The binder covered a face of the target made of beta strands and adjoining loops, where aromatic and aliphatic side chains lay among lysines and arginines. The target was a DUF1508 domain-containing protein from Chryseobacterium, or possibly one domain of it, and the binder was an antibody Fv. All structures and binding outcomes described here were computed, and none was measured.

Target sequence: MAKYIIRKSFDGKYWWVLIAPNGDNLLTSDAYTSKEGCLNGVQTSKESLKDSNFKMLMTARKYEPYFTQIADNYQILARSEIYPAAYARDAATDTVKNYAADAVIEDLS

Starting heavy and light chains, each numbered sequentially: VH: EVKLLESGGGLVQPGGSLKLSCAASGFTSKFFTMNWVRQAPGKGLEWIGEINKDGTEINYTPSLKDKFIISRDNAKNTLYLQMIKVRSEDTALYYCVRLLDMVQAFDSWGQGTLVTVSA VL: QAVVTQESALTTSPGETVTLTCRSSTGAVTEYQNANWVQEKPDHLFTGLIGGTDFRLPGVPARFSGSLIGDKAALTITGAQTEDEAIYFCALSTEEADVFGGGTKLTVL

Here is the predicted structure of the unmutated complex.
Amino acid sequence: MAKYIIRKSFDGKYWWVLIAPNGDNLLTSDAYTSKEGCLNGVQTSKESLKDSNFKMLMTARKYEPYFTQIADNYQILARSEIYPAAYARDAATDTVKNYAADAVIEDLS
Amino acid sequence: EVKLLESGGGLVQPGGSLKLSCAASGFTSKFFTMNWVRQAPGKGLEWIGEINKDGTEINYTPSLKDKFIISRDNAKNTLYLQMIKVRSEDTALYYCVRLLDMVQAFDSWGQGTLVTVSA
Amino acid sequence: QAVVTQESALTTSPGETVTLTCRSSTGAVTEYQNANWVQEKPDHLFTGLIGGTDFRLPGVPARFSGSLIGDKAALTITGAQTEDEAIYFCALSTEEADVFGGGTKLTVL
């Protein structure tokens, strides 16, 4: 079972992470000023699961594969971890598409 | 609203030095790679360099490496460009530019600060 | 160091489709170069348009699109408007630096 985890930083801001069934971190959001905004971000992430909602990228200097989840209105939702190869990055997007819609929300804030 | 405000430009003699500042507002700069870019009169854009989120990696255009020092003070939300032994060809508008790392985009540009090197 | 080459000037008319190109001296432009497109309007007003080759930034009109065409990065304006008259710069990432092209002056008559 995949899960969204809501966390609160020491500066009082909220963020979420999406954890795969195997425990891997799939997505980490940017910071939100409120828990309500963070939970709305989770809901948008659960609704942004088409191929067009994922941008496949490389870091500039080191060419390290990652991806970014983007809402239909071009809101940038979250960034993935760095992967050792493009195929591993691509497989991680499939895991998000397959599991995020039904992922439970665990509020650890 | 994201805003970048450069300052510290002005008239400087050849061989002099100058330190430019970029005050960021509307976002927390420590989450972004920041860049300096310049435009000489009547010329195009020249990327000077970048500094990563925590200041541990700084890259420069190779031909400019010994002319500039980029630094940042994340507690002050401020980016700096130290200019060393300036020459007349360093006359330009100097821009502070945010990289939106999540999509590799130069999304926000300041209005620039003019440095004029004149004997 | 790579040299990035753009058309120096292009002329189009309102309603027409125009494509600006961006070539690297070191070889084909691919997703690894994270092509960027930036618009310069009078009084040195710079606005980011496209990053990561094809990601249109929020607030940029939908008529702007980025792509790879052959060995080049491309900015396409579908249905050009008179306010699109500007200078357009591309930037390409290398392992050491980002490199701007010389800029394309687009005239809309």
């Amino acid at each position: 079972m995949a899960k969204y985890i809501i966390r609160k930083s020491f500066d009082g801001k909220y963020w979420w992470v999406l954890i795969a069934p195997n425990g891997d971190n799939l997505l980490t959001s940017d910071a939100y000023t409120s828990k309500e905004g963070c939970l709305n971000g989770v809901q948008t992430s659960k609704e942004s699961l088409k191929d067009s909602n994922f941008k496949m990228l490389m870091t500039a200097r080191k060419y390290e594969p990652y991806f970014t989840q983007i809402a239909d209105n071009y809101q940038i939702l979250a960034r993935s971890e760095i992967y050792p190869a493009a195929y591993a990055r691509d497989a991680a997007t499939d895991t998000v598409k397959n599991y995020a819609a039904d992922a439970v929300i665990e509020d650890l804030s | 609203e994201v805003k970048l405000l450069e300052s510290g430009g002005g008239l400087v003699q050849p061989g002099g030095s100058l330190k430019l500042s970029c005050a960021a507002s509307g976002f927390t700069s420590k989450f972004f790679t920041m860049n300096w870019v310049r435009q000489a009169p009547g010329k195009g854009l020249e990327w000077i360099g970048e500094i990563n989120k925590d200041g541990t990696e700084i890259n420069y255009t190779p031909s400019l490496k010994d002319k500039f020092i980029i630094s940042r003070d994340n507690a002050k939300n401020t980016l700096y460009l130290q200019m060393i032994k300036v020459r007349s060809e360093d006359t330009a508008l100097y821009y502070c530019v945010r990289l939106l790392d999540m999509v590799q985009a130069f999304d926000s540009w300041g209005q620039g600060t003019l440095v004029t090197v004149s004997a | 160091q790579a040299v990035v080459t753009q058309e120096s000037a292009l002329t189009t008319s309102p309603g027409e489709t125009v494509t600006l190109t961006c070539r690297s001296s070191t070889g084909a432009v691919t997703e690894y170069q994270n092509a960027n497109w930036v618009q310069e309007k009078p009084d040195h007003l710079f606005t980011g348009l496209i990053g990561g080759t094809d990601f249109r930034l929020p607030g940029v009109p939908a008529r702007f699109s980025g792509s790879l065409i052959g060995d080049k990065a491309a900015l396409t304006i579908t249905g050009a408007q008179t306010e699109d008259e500007a200078i357009y710069f591309c930037a390409l990432s290398t392992e050491e630096a980002d490199v701007f092209g010389g800029g394309t002056k687009l005239t809309v008559l």

Each candidate was built on the baseline, the best design up to that point.

The first candidate changed heavy-chain Glu50 to Gln, heavy-chain Gln104 to Ile and light-chain Ser93 to Leu. The old residues had, respectively, formed a salt bridge with target Arg61, hydrogen-bonded to target Tyr66 and rested against target Ala60. Computed binding went down sharply. Gln50 offered Arg61 only a neutral hydrogen bond, Ile104 could not hydrogen-bond to Tyr66, and Leu93 still lay against Ala60. The weakened polar pairings probably contributed.

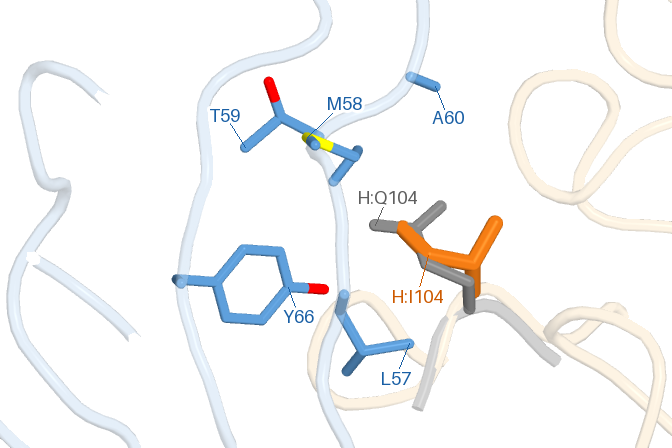
Heavy-chain Gln104 to Ile is shown near target Met58, Ala60 and Tyr66, with the old side chain gray, the new one orange and target residues blue. The close-ups each come from a single predicted structure, whose polar contacts are dashed; the text counts only contacts that most of the models share.

Next came heavy-chain Thr28 to Arg, heavy-chain Val103 to Leu and light-chain Thr94 to Pro. Thr28 had no stable contact, Val103 leaned on target Ile76, and Thr94 made a backbone hydrogen bond to target Arg61. The set was predicted to be strongly deleterious. No reliable binding arrangement emerged, so contacts could not explain why, although proline lacks a backbone NH and may have distorted its loop.

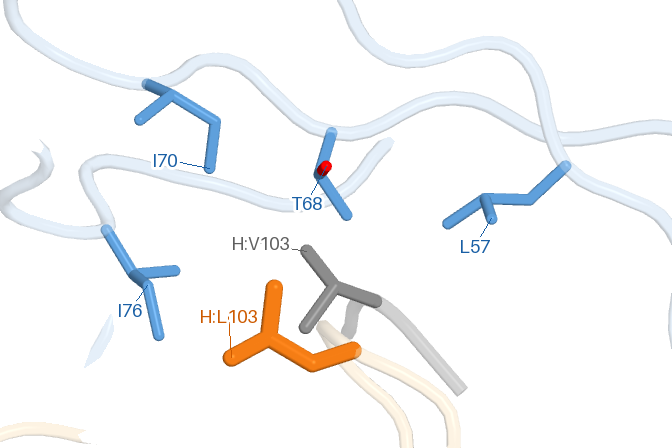
Heavy-chain Val103 to Leu is shown with target Leu57, Thr68, Ile70 and Ile76.

Another candidate paired heavy-chain Met102 to Phe with light-chain Tyr32 to Ile. Met102, in CDR-H3, had lain across target Ile76, Ala78 and Arg79, with a backbone hydrogen bond to target Thr68. Tyr32 had touched target Met58 and Tyr63. The pair was expected to enhance affinity and became the baseline. Phe102 kept methionine's contacts and also packed against target Asp30 and Thr68, while Ile32 retained Tyr63. Heavy-chain Asp101 gained a salt bridge to Arg79. The broad ring plausibly filled this patch better, though its effect was not isolated.

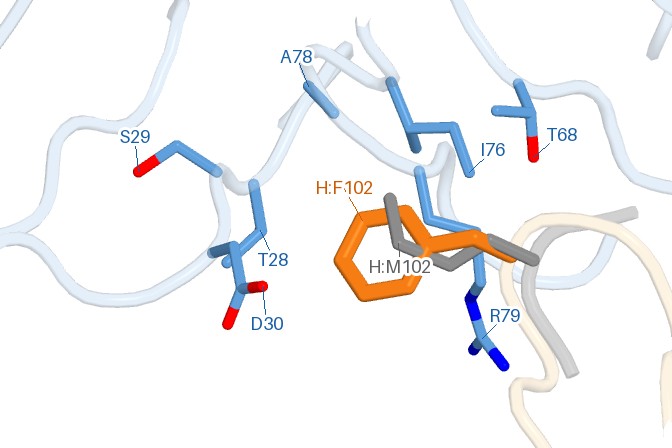
Heavy-chain Met102 to Phe is shown with target Asp30, Thr68, Ile76, Ala78 and Arg79.

Heavy-chain Val103 to Thr was then combined with light-chain Thr94 to Ile and Glu96 to Tyr. Val103 had contacted target Ile76, Thr94 had bonded to target Arg61 through the backbone, and Glu96 had only grazed that arginine. This candidate underperformed badly in silico. Again the complex could not be placed with confidence, leaving the cause uncertain. Both such candidates had altered Val103 and Thr94.

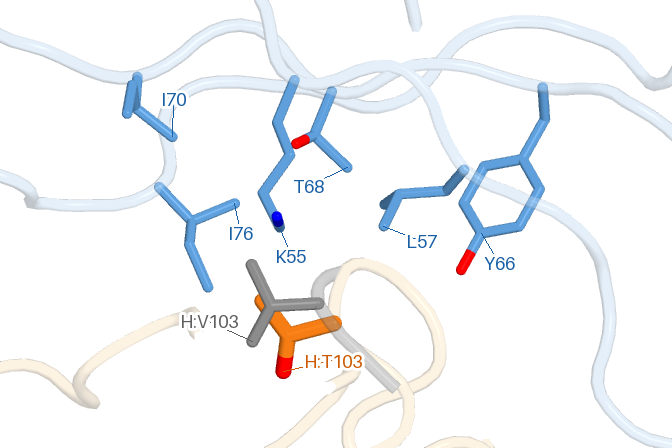
Heavy-chain Val103 to Thr is shown with target Leu57, Thr68, Ile70 and Ile76.

The following replacements were heavy-chain Leu100 to Asp, heavy-chain Val103 to Leu and light-chain Glu95 to Tyr. Leu100 had brushed target Ile76, Val103 had packed against it, and Glu95 had met target Tyr63 through packing and a backbone hydrogen bond. The result was inferior by the score. The binder shifted: Asp100 made no steady contact, Leu103 scarcely reached Ile76, and Tyr95 kept only the packing. Heavy-chain Asp101 lost its target Tyr66 bond and Arg79 salt bridge. Leucine may have fitted valine's space poorly.

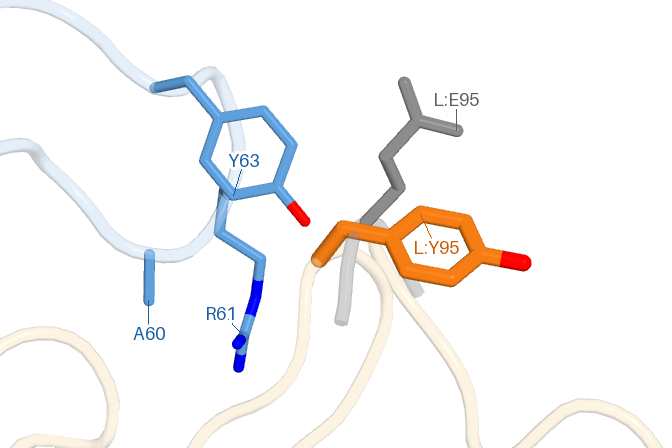
Light-chain Glu95 to Tyr is shown with target Ala60, Arg61 and Tyr63.

Heavy-chain Glu57 to Gly and Phe102 to Leu were tried with light-chain Ala97 to Ser. Glu57 had lightly touched target Lys62, Phe102 had covered the patch around target Ile76, and Ala97 had a backbone bond to target Arg61. These were expected to reduce affinity greatly. Ser97 kept its bond, but Gly57 lost contact and Leu102 held only Ile76 and target Arg79. Leucine was probably too small to substitute for the ring.

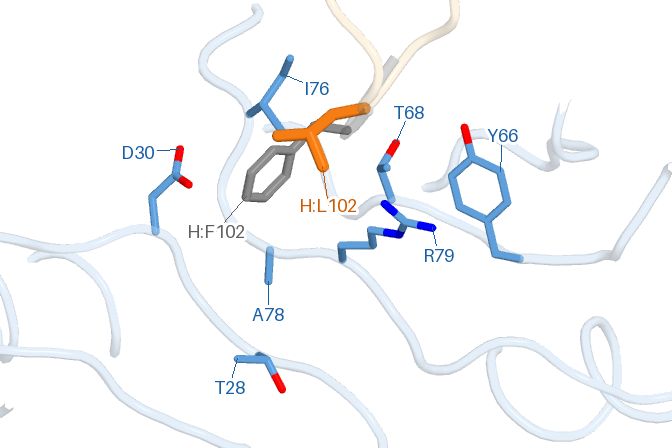
Heavy-chain Phe102 to Leu is shown with target Asp30, Thr68, Ile76, Ala78 and Arg79.

A further candidate carried heavy-chain Phe102 to Tyr with light-chain Ser93 to Gly and Glu95 to Arg. Phe102 had occupied the same patch, Ser93 had skimmed target Ala60 and Arg61, and Glu95 had engaged target Tyr63. Computed binding went up, and all three entered the baseline. Tyr102 reproduced phenylalanine's contacts and Gly93 remained marginal. Arg95 packed against Tyr63 and hydrogen-bonded to the backbone of Arg61. Its long reach may have helped, as might removing a charge from an acidic loop.

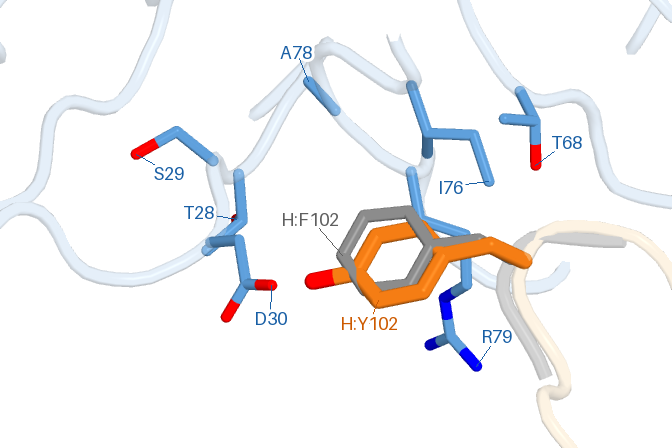
Heavy-chain Phe102 to Tyr is shown with target Asp30, Thr68, Ile76, Ala78 and Arg79.

Heavy-chain Glu57 to Asn and light-chain Thr94 to Ser followed. Glu57 by now formed a salt bridge with target Lys62, and Thr94 still had its backbone bond to target Arg61. The pair was predicted to be deleterious. Ser94 preserved that bond, whereas Asn57 found no lasting partner, making the lost charge pair the likelier cause.

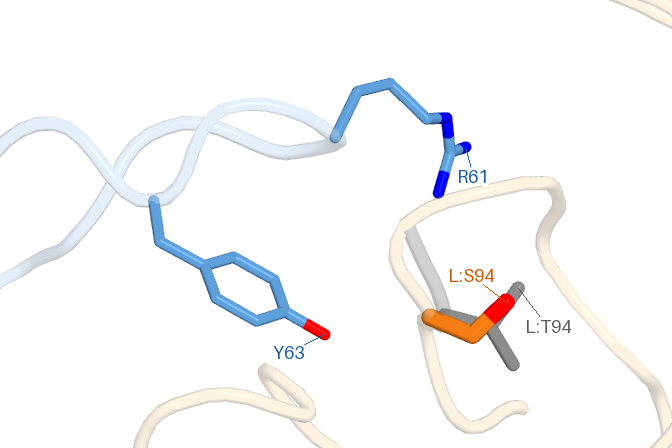
Light-chain Thr94 to Ser is shown with target Arg61 and Tyr63.

Two neighbors were then exchanged, heavy-chain Leu100 to Asp and Asp101 to Leu. Leu100 had hardly touched target Ile76, while Asp101 had a backbone bond to target Tyr66 and a salt bridge to target Arg79. The exchange was predicted to be neutral, and the baseline stood. Asp100 stayed peripheral, and Leu101 kept the backbone bond without the salt bridge. In apparent compensation, heavy-chain Lys30 settled against target Trp15, and heavy-chain Phe31 against target Thr28 and Arg79. Heavy-chain Lys53 also ceased to sit near the like-charged Arg79.

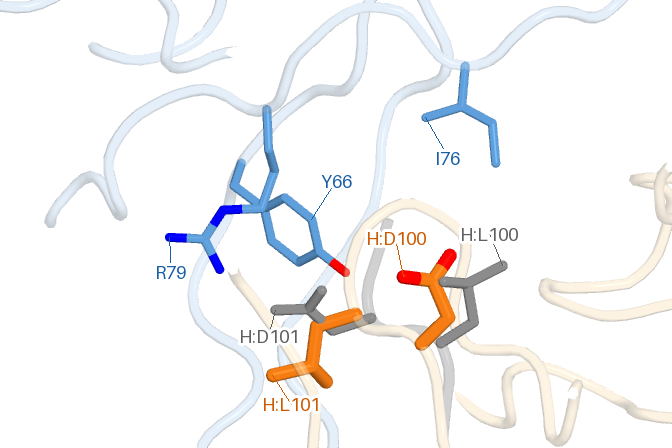
Heavy-chain Asp101 to Leu and Leu100 to Asp are shown with target Tyr66, Ile76 and Arg79.

The next set, all heavy-chain, was Asp54 to Glu, Asp101 to Leu and Tyr102 to Phe. Asp54 had no regular partner, Asp101 engaged target Tyr66 and Arg79, and Tyr102 covered the patch around target Ile76. It underperformed the baseline in silico. Glu54 remained unengaged and Phe102 matched tyrosine's contacts. The Arg79 salt bridge disappeared, this time without new packing from heavy-chain Lys30 and Phe31, which may explain the decline.

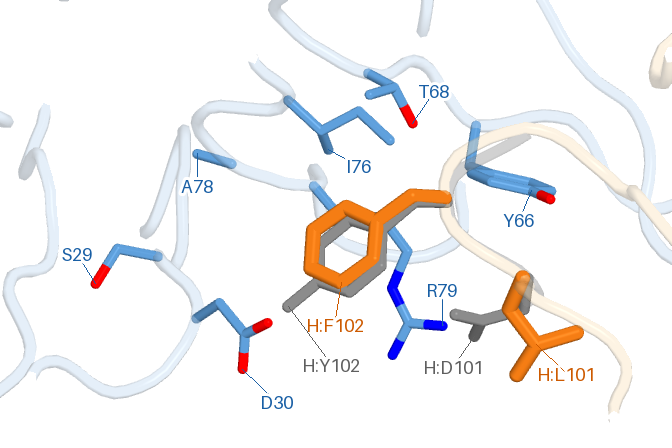
Heavy-chain Tyr102 to Phe and Asp101 to Leu are shown with target Asp30, Tyr66, Thr68, Ile76 and Arg79.

Heavy-chain Glu57 to Lys and Asp101 to Glu were joined by light-chain Gly51 to Ala. The acids had paired with target Lys62 and Arg79, respectively, and framework Gly51 had grazed target Lys55. Computed binding fell steeply. Both salt bridges vanished, and Ala51 made no steady contact. Lys57 was probably repelled by Lys62, while Glu101 suggested that keeping a charge did not guarantee keeping its geometry.

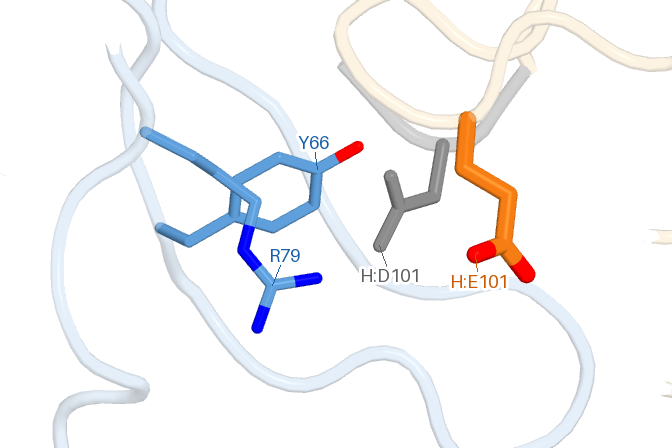
Heavy-chain Asp101 to Glu is shown with target Tyr66 and Arg79.

Another heavy-chain set comprised Glu50 to Tyr, Leu100 to Ile and Tyr102 to Leu. Glu50 had paired with target Arg61, Leu100 had brushed target Ile76, and Tyr102 had spanned the surrounding patch. This was far inferior by the score. Tyr50 and Ile100 made only glancing contacts, and Leu102 missed target Asp30 and Ala78. Salt bridges to target Arg61, Lys62 and Arg79 were lost, evidently outweighing new contacts such as heavy-chain Asn59 with Arg61.

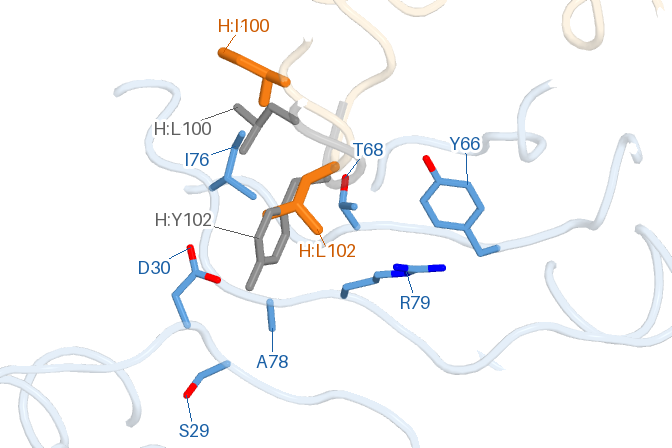
Heavy-chain Tyr102 to Leu and Leu100 to Ile are shown with target Asp30, Thr68, Ile76, Ala78 and Arg79.

Heavy-chain Leu100 to Asp, Asp101 to Leu and Tyr102 to Phe were then tried together. As before, Leu100 had grazed target Ile76, Asp101 had engaged target Tyr66 and Arg79, and Tyr102 had filled the adjacent patch. The combination was predicted to be beneficial and became the baseline. The salt bridge again gave way to packing by heavy-chain Lys30 and Phe31, with heavy-chain Lys53 clear of Arg79. Only Phe102 distinguished this from the neutral exchange, so phenylalanine was favored over tyrosine in this setting, although their matching contacts did not reveal why.

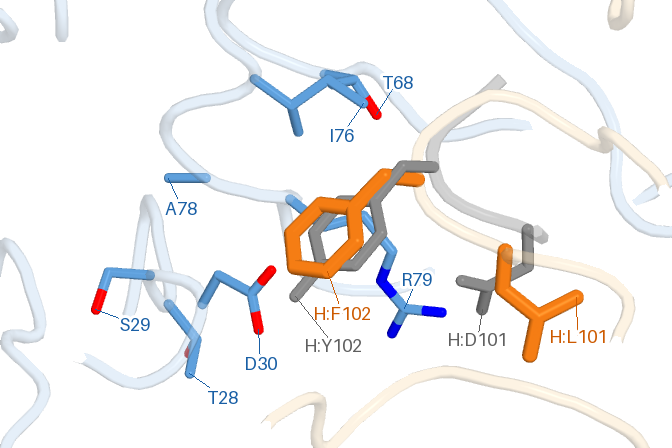
Heavy-chain Tyr102 to Phe and Asp101 to Leu are shown with target Thr28, Asp30, Thr68, Ile76 and Arg79.

Heavy-chain Phe102 to Leu was next combined with light-chain Arg56 to Gly and Arg95 to Tyr. Phe102 had covered its usual patch, Arg56 had just reached target Tyr74, and Arg95 had bonded to target Arg61 and Tyr63. A large reduction in affinity was expected. Leu102 again missed target Asp30 and Ala78, Gly56 lost contact, and Tyr95 kept Tyr63 but not Arg61. Heavy-chain Lys30 left target Trp15. Reduced coverage at position 102 was once more a likely contributor.

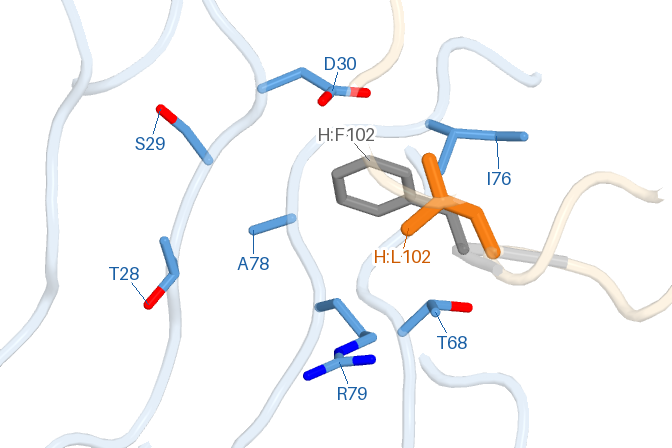
Heavy-chain Phe102 to Leu is shown with target Asp30, Thr68, Ile76, Ala78 and Arg79.

Heavy-chain Glu57 to Pro, Phe102 to Tyr and Gln104 to Lys made up another candidate. Glu57 had paired with target Lys62, Phe102 had packed around target Ile76, and Gln104 had hydrogen-bonded to target Tyr66. It underperformed by a wide margin in silico. Tyr102 added hydrogen bonds to target Asp30, but Pro57 lost the salt bridge. Lys104 abandoned Tyr66 for target Leu57 and the backbone of target Met58, which light-chain Asn34 no longer bonded. The losses apparently outweighed the new bonds.

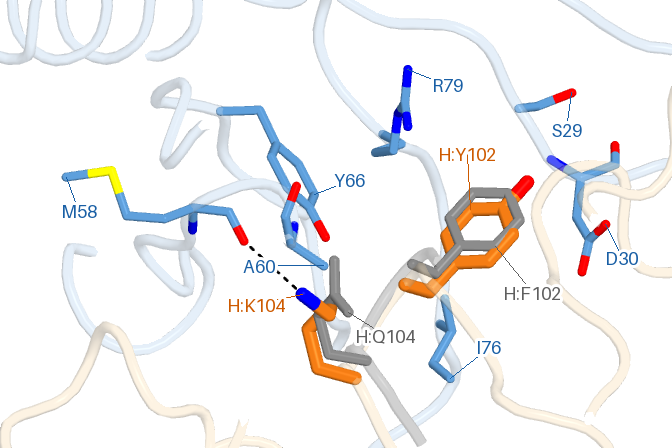
Heavy-chain Phe102 to Tyr and Gln104 to Lys are shown with target Asp30, Met58, Tyr66, Ile76 and Arg79.

The best design overall came from the thirteenth candidate. It carried heavy-chain Asp100, Leu101 and Phe102 with light-chain Ile32, Gly93 and Arg95. It was far superior to the start by the score, and its interface was predicted with confidence.

Final sequences: VH: EVKLLESGGGLVQPGGSLKLSCAASGFTSKFFTMNWVRQAPGKGLEWIGEINKDGTEINYTPSLKDKFIISRDNAKNTLYLQMIKVRSEDTALYYCVRLDLFVQAFDSWGQGTLVTVSA VL: QAVVTQESALTTSPGETVTLTCRSSTGAVTEIQNANWVQEKPDHLFTGLIGGTDFRLPGVPARFSGSLIGDKAALTITGAQTEDEAIYFCALGTREADVFGGGTKLTVL

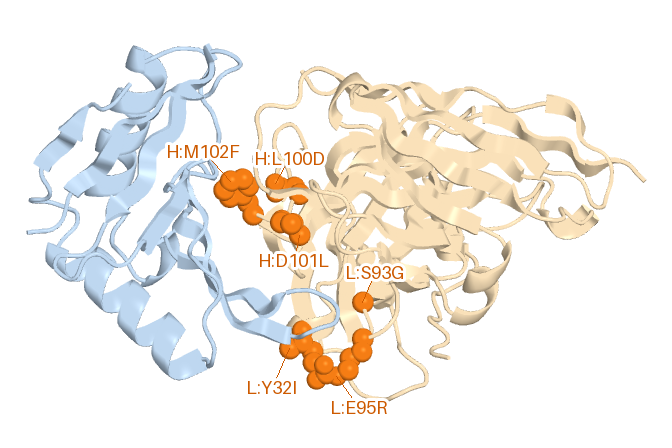
The whole final complex is shown with the target pale blue, the binder pale orange and side chains that differ from the start as orange spheres.

For this target, the predictions favored an aromatic ring at heavy-chain 102, spread over target Asp30, Thr68, Ile76, Ala78 and Arg79, with compact heavy-chain Val103 beside Ile76. They favored acids facing the target's basic residues: heavy-chain Glu50 and light-chain Asp98 at Arg61, heavy-chain Glu57 at Lys62, and light-chain Asp54 at Lys55, although those light-chain acids were never varied. The salt bridge to target Arg79 appeared dispensable when heavy-chain Lys30 and Phe31 supplied packing instead. Neutral, polar heavy-chain Gln104 suited target Tyr66, and long light-chain Arg95 linked target Tyr63 with the Arg61 backbone.

The predictions disfavored leucine at heavy-chain 102, removal of the acids at heavy-chain 50 and 57, and changes to heavy-chain Val103, heavy-chain Gln104 or light-chain Thr94. Because replacements always came in groups, these were recurring patterns rather than isolated effects.